Designing a minibinder against a DUF3347 protein

How does a small helical binder hold on to a surface made mostly of loops? This site, on a DUF3347 domain-containing protein from Sphingobacteriaceae, mixes oily methionine, proline and leucine side chains with charged lysines and stretches of polar backbone. A binder has to cover the nonpolar parts without leaving polar groups buried and unpaired.

Target sequence: MKTFLFSIAMATIFLAACNSNSNQKIKNQTTANDTASGSRSEKQIAKSPVNEVISAYLQLKNALVNDDDKAAATAGNTLKTAAEKVMPSTLSPALAKVFKDITDDVKEHGEHIAANAGNIEHQREHFEMLSQEIYDLAKANEKSGQKLYYDHCPMYNNKKGGNWISETKTISNPYLGKKMTTCGSVQEELN

Starting binder, 64 residues: QGEGEKYYSIARKQYMKNPEYKKLPEAERDKKFLKFFKENFPEDYKEYLEEKKEKKKKKKKKKK

The two are predicted to dock like this:
């Protein structure tokens, strides 16, 4: 029986040889504001709570494009929360009327999508119905300045097709996902 | 044109939108599409093949 105890040797004390060209040391305290906080590289365009609803929808769409049911569930909850934040009294009368008509369905679809991680087919069924509500909302919100596209793929839902809204002209299909990302065409430009 | 051939044409049109396939010879693109269609839309592929077989049988009867 021979037990070898290896002691931990921390024998490294590094003395950093400092080159003190620090004549700038005192004068550099006044440059703390050079990290200008006012500059933003990319402005958040969501000027209204309705734009937050549309942004959450687009997050959900992109999750489904990637066959990512967990990200879709997260986005579904974000969508529900965004719809809950909208106060119709802050909207124009025309936009408020549309939002009131669709908000309960949007929240319900968001909730079901959030509850169905592990079942992307069921999430896509709700997404298709949701897309019809978001289309109405996007049309009523046309003066937002955000360009959107209403798309259609003929190959979804037993050849009945499926529609969605996208932020790009380039087709990325949320129903077929990676199986056929290029399926679809722009039917209408919104905004 | 039967439902299988119609759906084949739609699927092929959507498939060929991918610019990676523009670099390939037409025969190679068609082989890749058929493999893709069989793998991803097997019931529609079966329907397409049955329609092709029926057309071939009708052509043979017409020659007689």
């Amino acid at each position: 029986m021979k037990t070898f105890l290896f002691s931990i040797a921390m024998a490294t004390i590094f003395l950093a040889a400092c080159n003190s060209n620090s004549n700038q040391k005192i004068k550099n305290q006044t440059t703390a504001n050079d990290t200008a906080s006012g500059s933003r590289s990319e402005k958040q365009i969501a000027k209204s709570p309705v734009n937050e609803v549309i942004s959450a929808y687009l997050q959900l769409k992109n999750a489904l494009v990637n066959d990512d049911d967990k990200a879709a569930a997260t986005a579904g909850n974000t969508l529900k929360t965004a719809a809950e934040k909208v106060m119709p009294s802050t909207l124009s009368p025309a936009l408020a009327k549309v939002f009131k008509d669709i908000t309960d369905d949007v929240k319900e679809h968001g909730e079901h999508i959030a509850a169905n991680a592990g079942n992307i087919e069921h999430q896509r069924e709700h997404f298709e119905m949701l897309s019809q509500e978001i289309y109405d909302l996007a049309k009523a919100n046309e003066k937002s300045g955000q360009k959107l596209y209403y798309d259609h793929c003929p190959m979804y839902n037993n050849k009945k097709g499926g529609n969605w809204i996208s932020e790009t002209k380039t087709i990325s299909n949320p129903y077929l996902g990676k199986k056929m990302t290029t399926c679809g065409s722009v039917q209408e430009e919104l905004n | 044109q039967g439902e299988g051939e119609k759906y084949y044409s739609i699927a092929r049109k959507q498939y060929m939108k991918n610019p990676e396939y523009k670099k390939l010879p037409e025969a190679e693109r068609d082989k890749k599409f058929l493999k893709f269609f069989k793998e991803n839309f097997p019931e529609d592929y079966k329907e397409y093949l049955e329609e092709k077989k029926e057309k071939k049988k009708k052509k043979k009867k017409k020659k007689k």

Every structure and outcome here is computed from a model of the interface, and none is measured. At the outset, the binder's first helix lies along target P154, M155 and T182 to G184, its third helix meets K179 and M180, and its fourth reaches K159. Each round makes one or more swaps in the working design, the best so far, and is compared with it. Swapped residues always belong to the binder.

1. What does N18D + F41L do to the starting design? It is predicted to diminish binding, so neither swap stays. Loop residue F41 rests against target M155 and K179, while N18, in another loop, only grazes T182. Leucine may cover less of that surface than a ring does, but the variant cannot be placed reliably, so this is a guess.

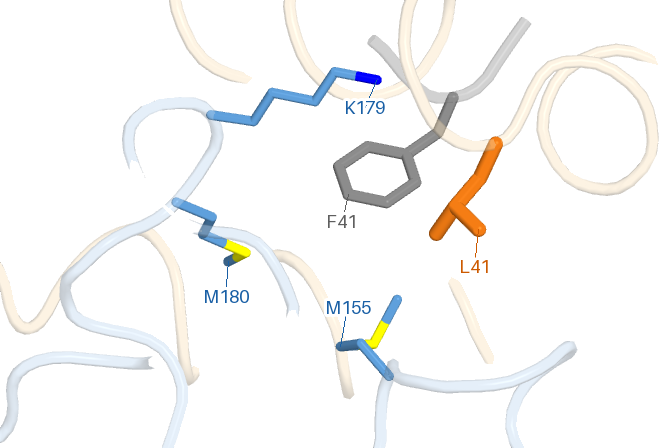
F41L beside target M155, K179 and M180, with the old side chain gray, the new one orange and target residues blue. In every panel, a dashed line is a polar contact in that particular model; only those that persist from model to model count as bonds in the text.

2. How does A11T + F36L + D44L fare? Predicted binding is weaker, and the starting design stands. A11 in helix 1 touches target M155, F36 in helix 3 covers K179 and M180, and D44 in helix 4 forms a salt bridge with K159. Leucine cannot pair with a charge, though without a dependable model of the complex no single swap can be blamed.

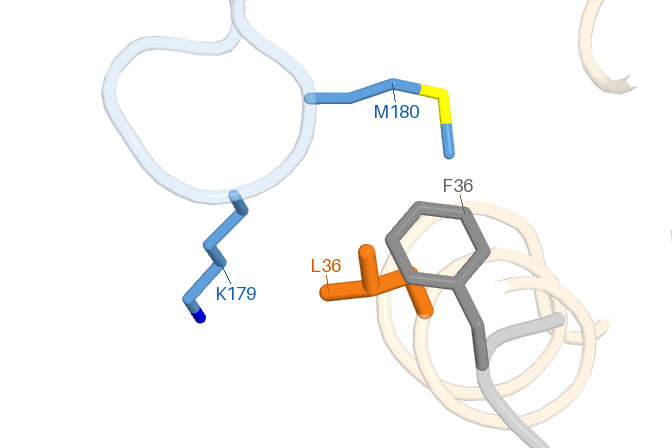
F36L with target K179 and M180.

3. What happens with Q14E alone? Predicted affinity rises, and E14 enters the working design. Like glutamine, this helix 1 glutamate lies against target M155 and C183 and hydrogen-bonds to the G184 backbone. It adds contact with P154, while its own backbone bond to T182 disappears. A carboxylate is a good acceptor for a backbone NH, which may explain why it suits this loop.

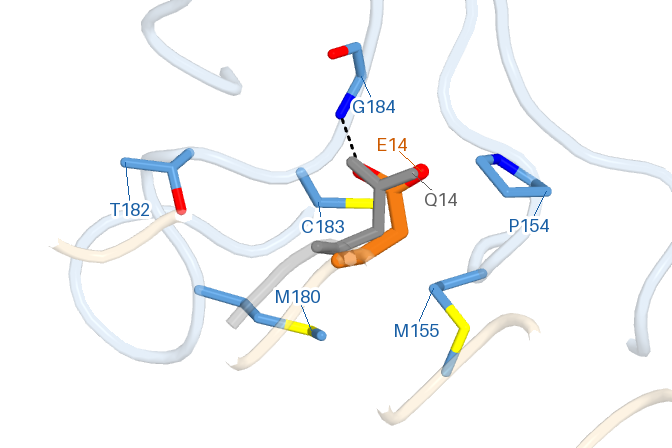
Q14E among target P154, M155, T182, C183 and G184.

4. Where does E14F + Y15Q + K17V lead? To a large predicted loss, and all are discarded. In helix 1, both E14 and K17 hydrogen-bond to the backbone of target G184, and Y15 brushes M180. Phenylalanine and valine side chains cannot make such bonds, a plausible cause, although the new arrangement is uncertain.

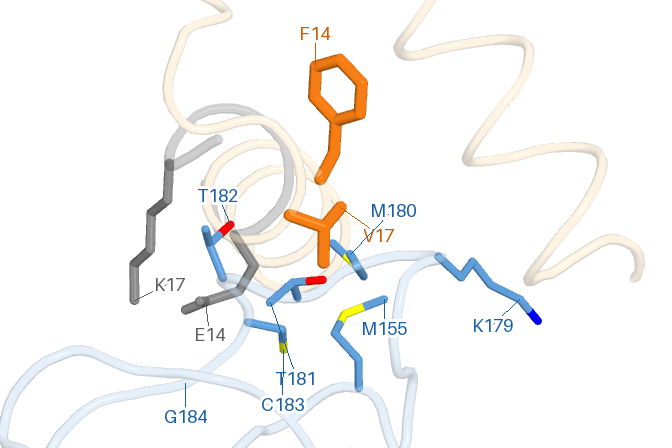
E14F and K17V near target M155, T182, C183 and G184, with the variant laid onto the earlier design's pose.

5. And N18Y + D44E + E47Q? This variant is less likely to bind, by the model, and is set aside. N18's backbone bonds to target T182 in the working design, and D44 and E47 both pair with K159. The swaps lengthen one acid and neutralize the other, possibly loosening that pairing, but no trustworthy pose shows it.

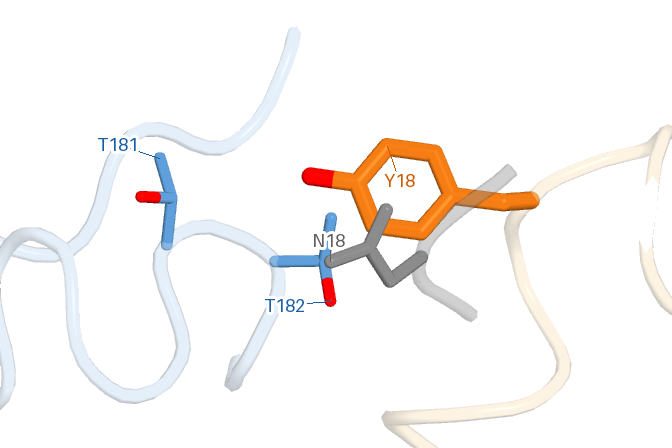
N18Y next to target T181 and T182.

6. What comes of Y7Q + K17Y + N18T? Predicted affinity falls steeply, so the working design is unchanged. Y7, in helix 1, lies across target M155 and K159 and bonds to the M155 backbone. K17 and N18 meet the T182 to G184 loop. Losing both the ring and the lysine could loosen the helix at each end; the model cannot settle where this variant sits.

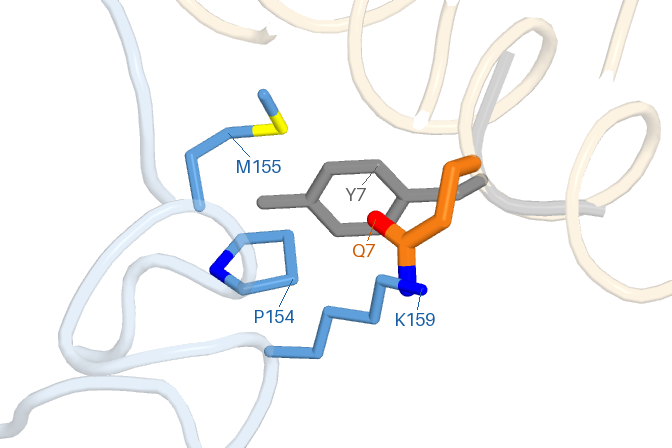
Y7Q near target P154, M155 and K159, with the variant laid onto the earlier design's pose.

7. Does F37Y + K55D + K64N matter? It brings a predicted gain, and all three are carried forward. These positions, in helix 3, helix 4 and the tail, have no lasting contact with the target before or after, and Y7 even loses its bond to the M155 backbone. The contacts do not explain the result. Less positive charge facing a site with lysines is one possibility.

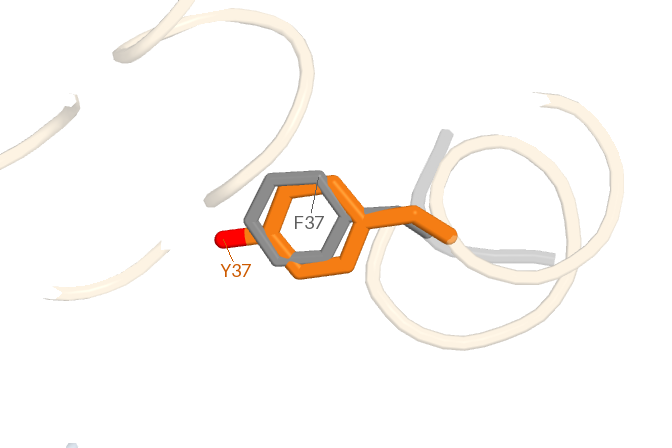
F37Y, with no target residue close enough to be drawn.

8. What is the effect of E14R + Y15H? Predicted binding is much weaker, and the pair is dropped. The binder shifts to a different pose: R14 bonds to target Q132 and forms salt bridges with E133 and D136, in place of E14's contacts from P154 to G184. H15 lacks Y15's light touch on M180. The reversed charge probably suits the original spot poorly, and the new salt bridges do not compensate.

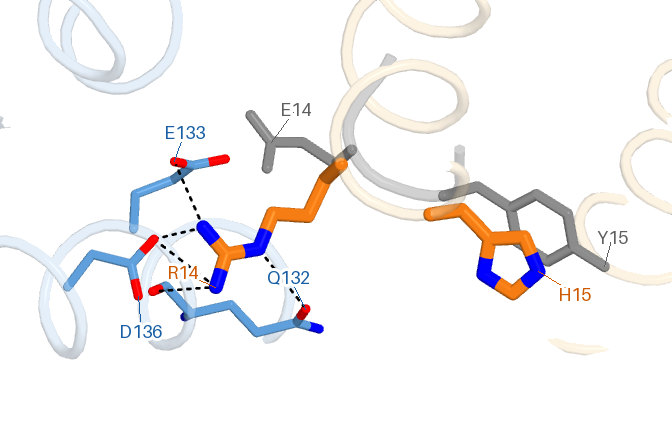
E14R and Y15H with target Q132, E133 and D136, the old binder laid onto the new pose.

9. How about N40Q + E47Y? The pair is predicted to diminish binding and is not kept. In helix 3, Q40 still leans on target K179 and adds a hydrogen bond through its own backbone, while Y7 regains its bond to M155. Y47, however, loses the salt bridge to K159. That missing charge may outweigh the added bonds, though Q40 could also contribute.

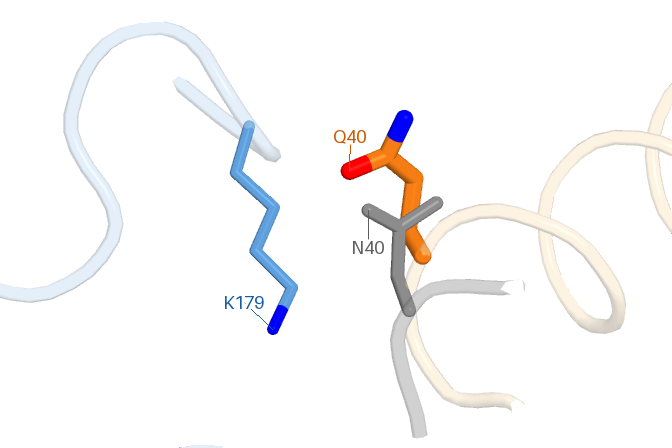
N40Q against target K179.

10. What follows from E14I + N18S? A large predicted loss, which leaves the working design as it is. N18 hardly reaches target T182, whereas E14 fits among P154, M155 and C183 and bonds to G184. Branched, nonpolar isoleucine cannot supply that side-chain bond, making it the likelier cause, but the variant has no reliable placement.

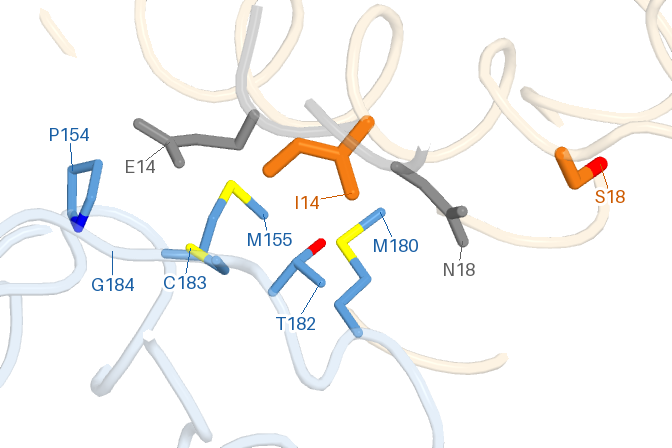
E14I and N18S near target P154, M155, T182, C183 and G184.

11. What does F41W + K58G change? It is predicted to boost binding, and both swaps stay. F41 by now touches only target M155, while W41 also reaches L176 and M180. The broader ring seems well matched to this nonpolar cluster. Position 58, in helix 4, has no steady contact either way, so tryptophan is the probable contributor, though it is not tested alone.

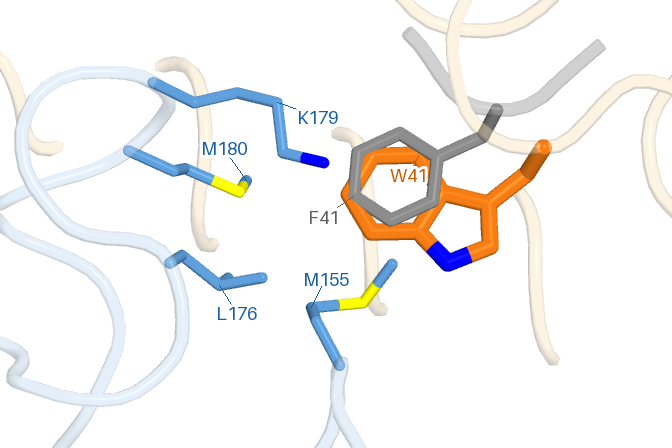
F41W with target M155, L176, K179 and M180.

12. How does the design respond to K17R + F36L + E47Q? Predicted affinity falls sharply, and none is retained. R17 loses the bond to target G184 and merely skims the loop, L36 hardly meets K179 and M180, and Q47 trades the K159 salt bridge for a faint touch. Y7 again bonds to M155 and Y15 settles against M180, apparently too little to compensate. Even similar side chains can miss the needed shape or charge.

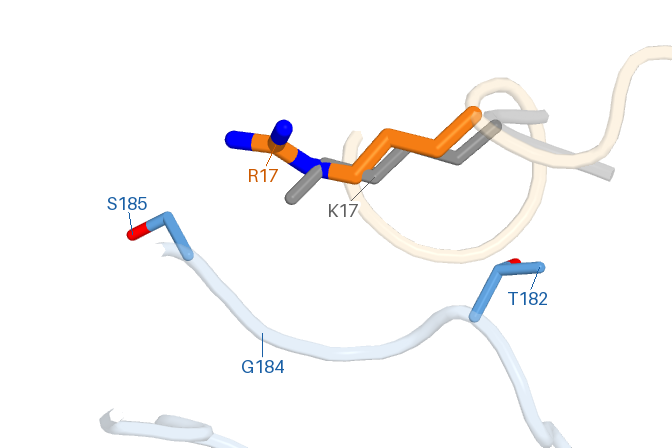
K17R beside target T182, G184 and S185.

13. What about Y7K + K17E + D44E? This combination is far less likely to bind, by the model, and is discarded. It removes Y7's ring from target M155 and K159, reverses the charge of the residue bonded to G184, and lengthens an acid paired with K159. A new lysine near K159 could be repelled, but the pose is too uncertain to tell.

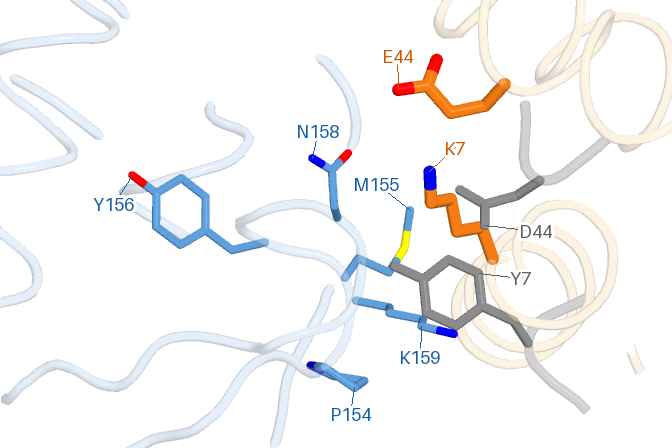
Y7K and D44E near target P154, M155, Y156 and K159.

14. Which way does Y8F + A11G go, both in helix 1? Predicted binding is stronger, and both join the working design. Position 8 stays clear of the target. A11's contact with target M155 fades to a light touch by G11 on M155 and M180, while W41 gains a hydrogen bond to the M155 backbone. Removing the methyl group may make room for that fit, although Y8F cannot be ruled out.

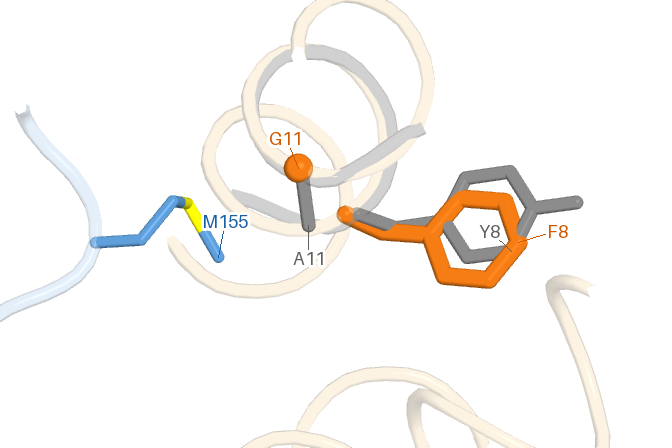
A11G and Y8F with target M155.

15. What results from E14V + F36W? Predicted affinity drops a long way, so neither is adopted. Valine lacks E14's reach toward target P154, M155 and C183 and its acceptor for G184. Tryptophan may be too bulky where F36 covers K179 and M180. With no credible pose, the two effects cannot be separated.

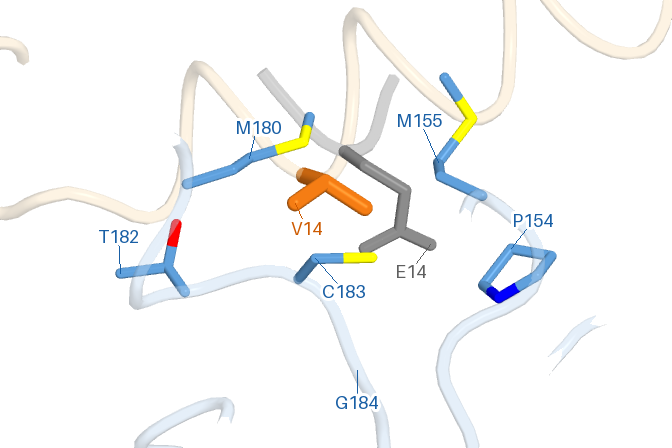
E14V among target P154, M155, T182, C183 and G184.

16. What does Y7F + N40Q bring? A predicted loss, and the working design stands. F7 still covers target M155 and K159 but lacks the hydroxyl, and Y7's bond, now to the P154 backbone, is gone. Q40 touches K179 without N40's hydrogen bond. I10 gains contact with M155 while W41 slips off L176. The lost polar bonds are a reasonable explanation.

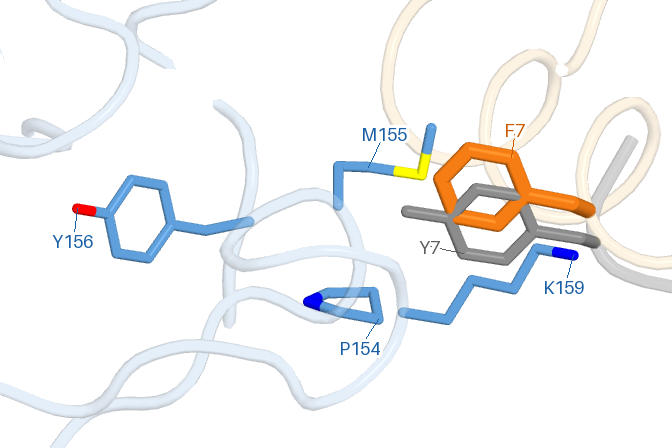
Y7F beside target P154, M155, Y156 and K159.

The best design overall comes from round 14 and carries Y8F + A11G + Q14E + F37Y + F41W + K55D + K58G + K64N. Its predicted binding is far stronger than the start's, and its interface is modelled with confidence.

Final sequence: QGEGEKYFSIGRKEYMKNPEYKKLPEAERDKKFLKFYKENWPEDYKEYLEEKKEDKKGKKKKKN

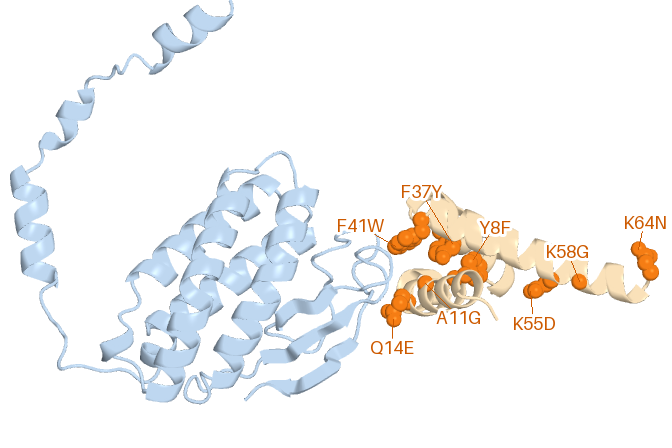
The whole final complex, with the target pale blue, the binder pale orange and side chains that differ from the start as orange spheres.

So what does this target want? The predictions favor surrounding target M155 with rings that can also bond to nearby backbone: tyrosine at binder position 7 and tryptophan at 41, the latter reaching L176. I10 covers P154, and glycine is accommodated at 11. At the G184 loop they favor glutamate at 14, the only swap tested alone, and lysine at 17. Target K179 and M180 suit phenylalanine at 36, with asparagine at 40 bonding to K179. Target K159 is met by acids: E3, D44 and E47.

The predictions argue against nonpolar or positive side chains at 14, replacing K17 or Y7, resizing F36, lengthening N40, and altering the acids at 44 and 47. Every variant with E14 or K17 replaced shows a large predicted loss. All of these warnings come from combined swaps, so each is an inference about its position.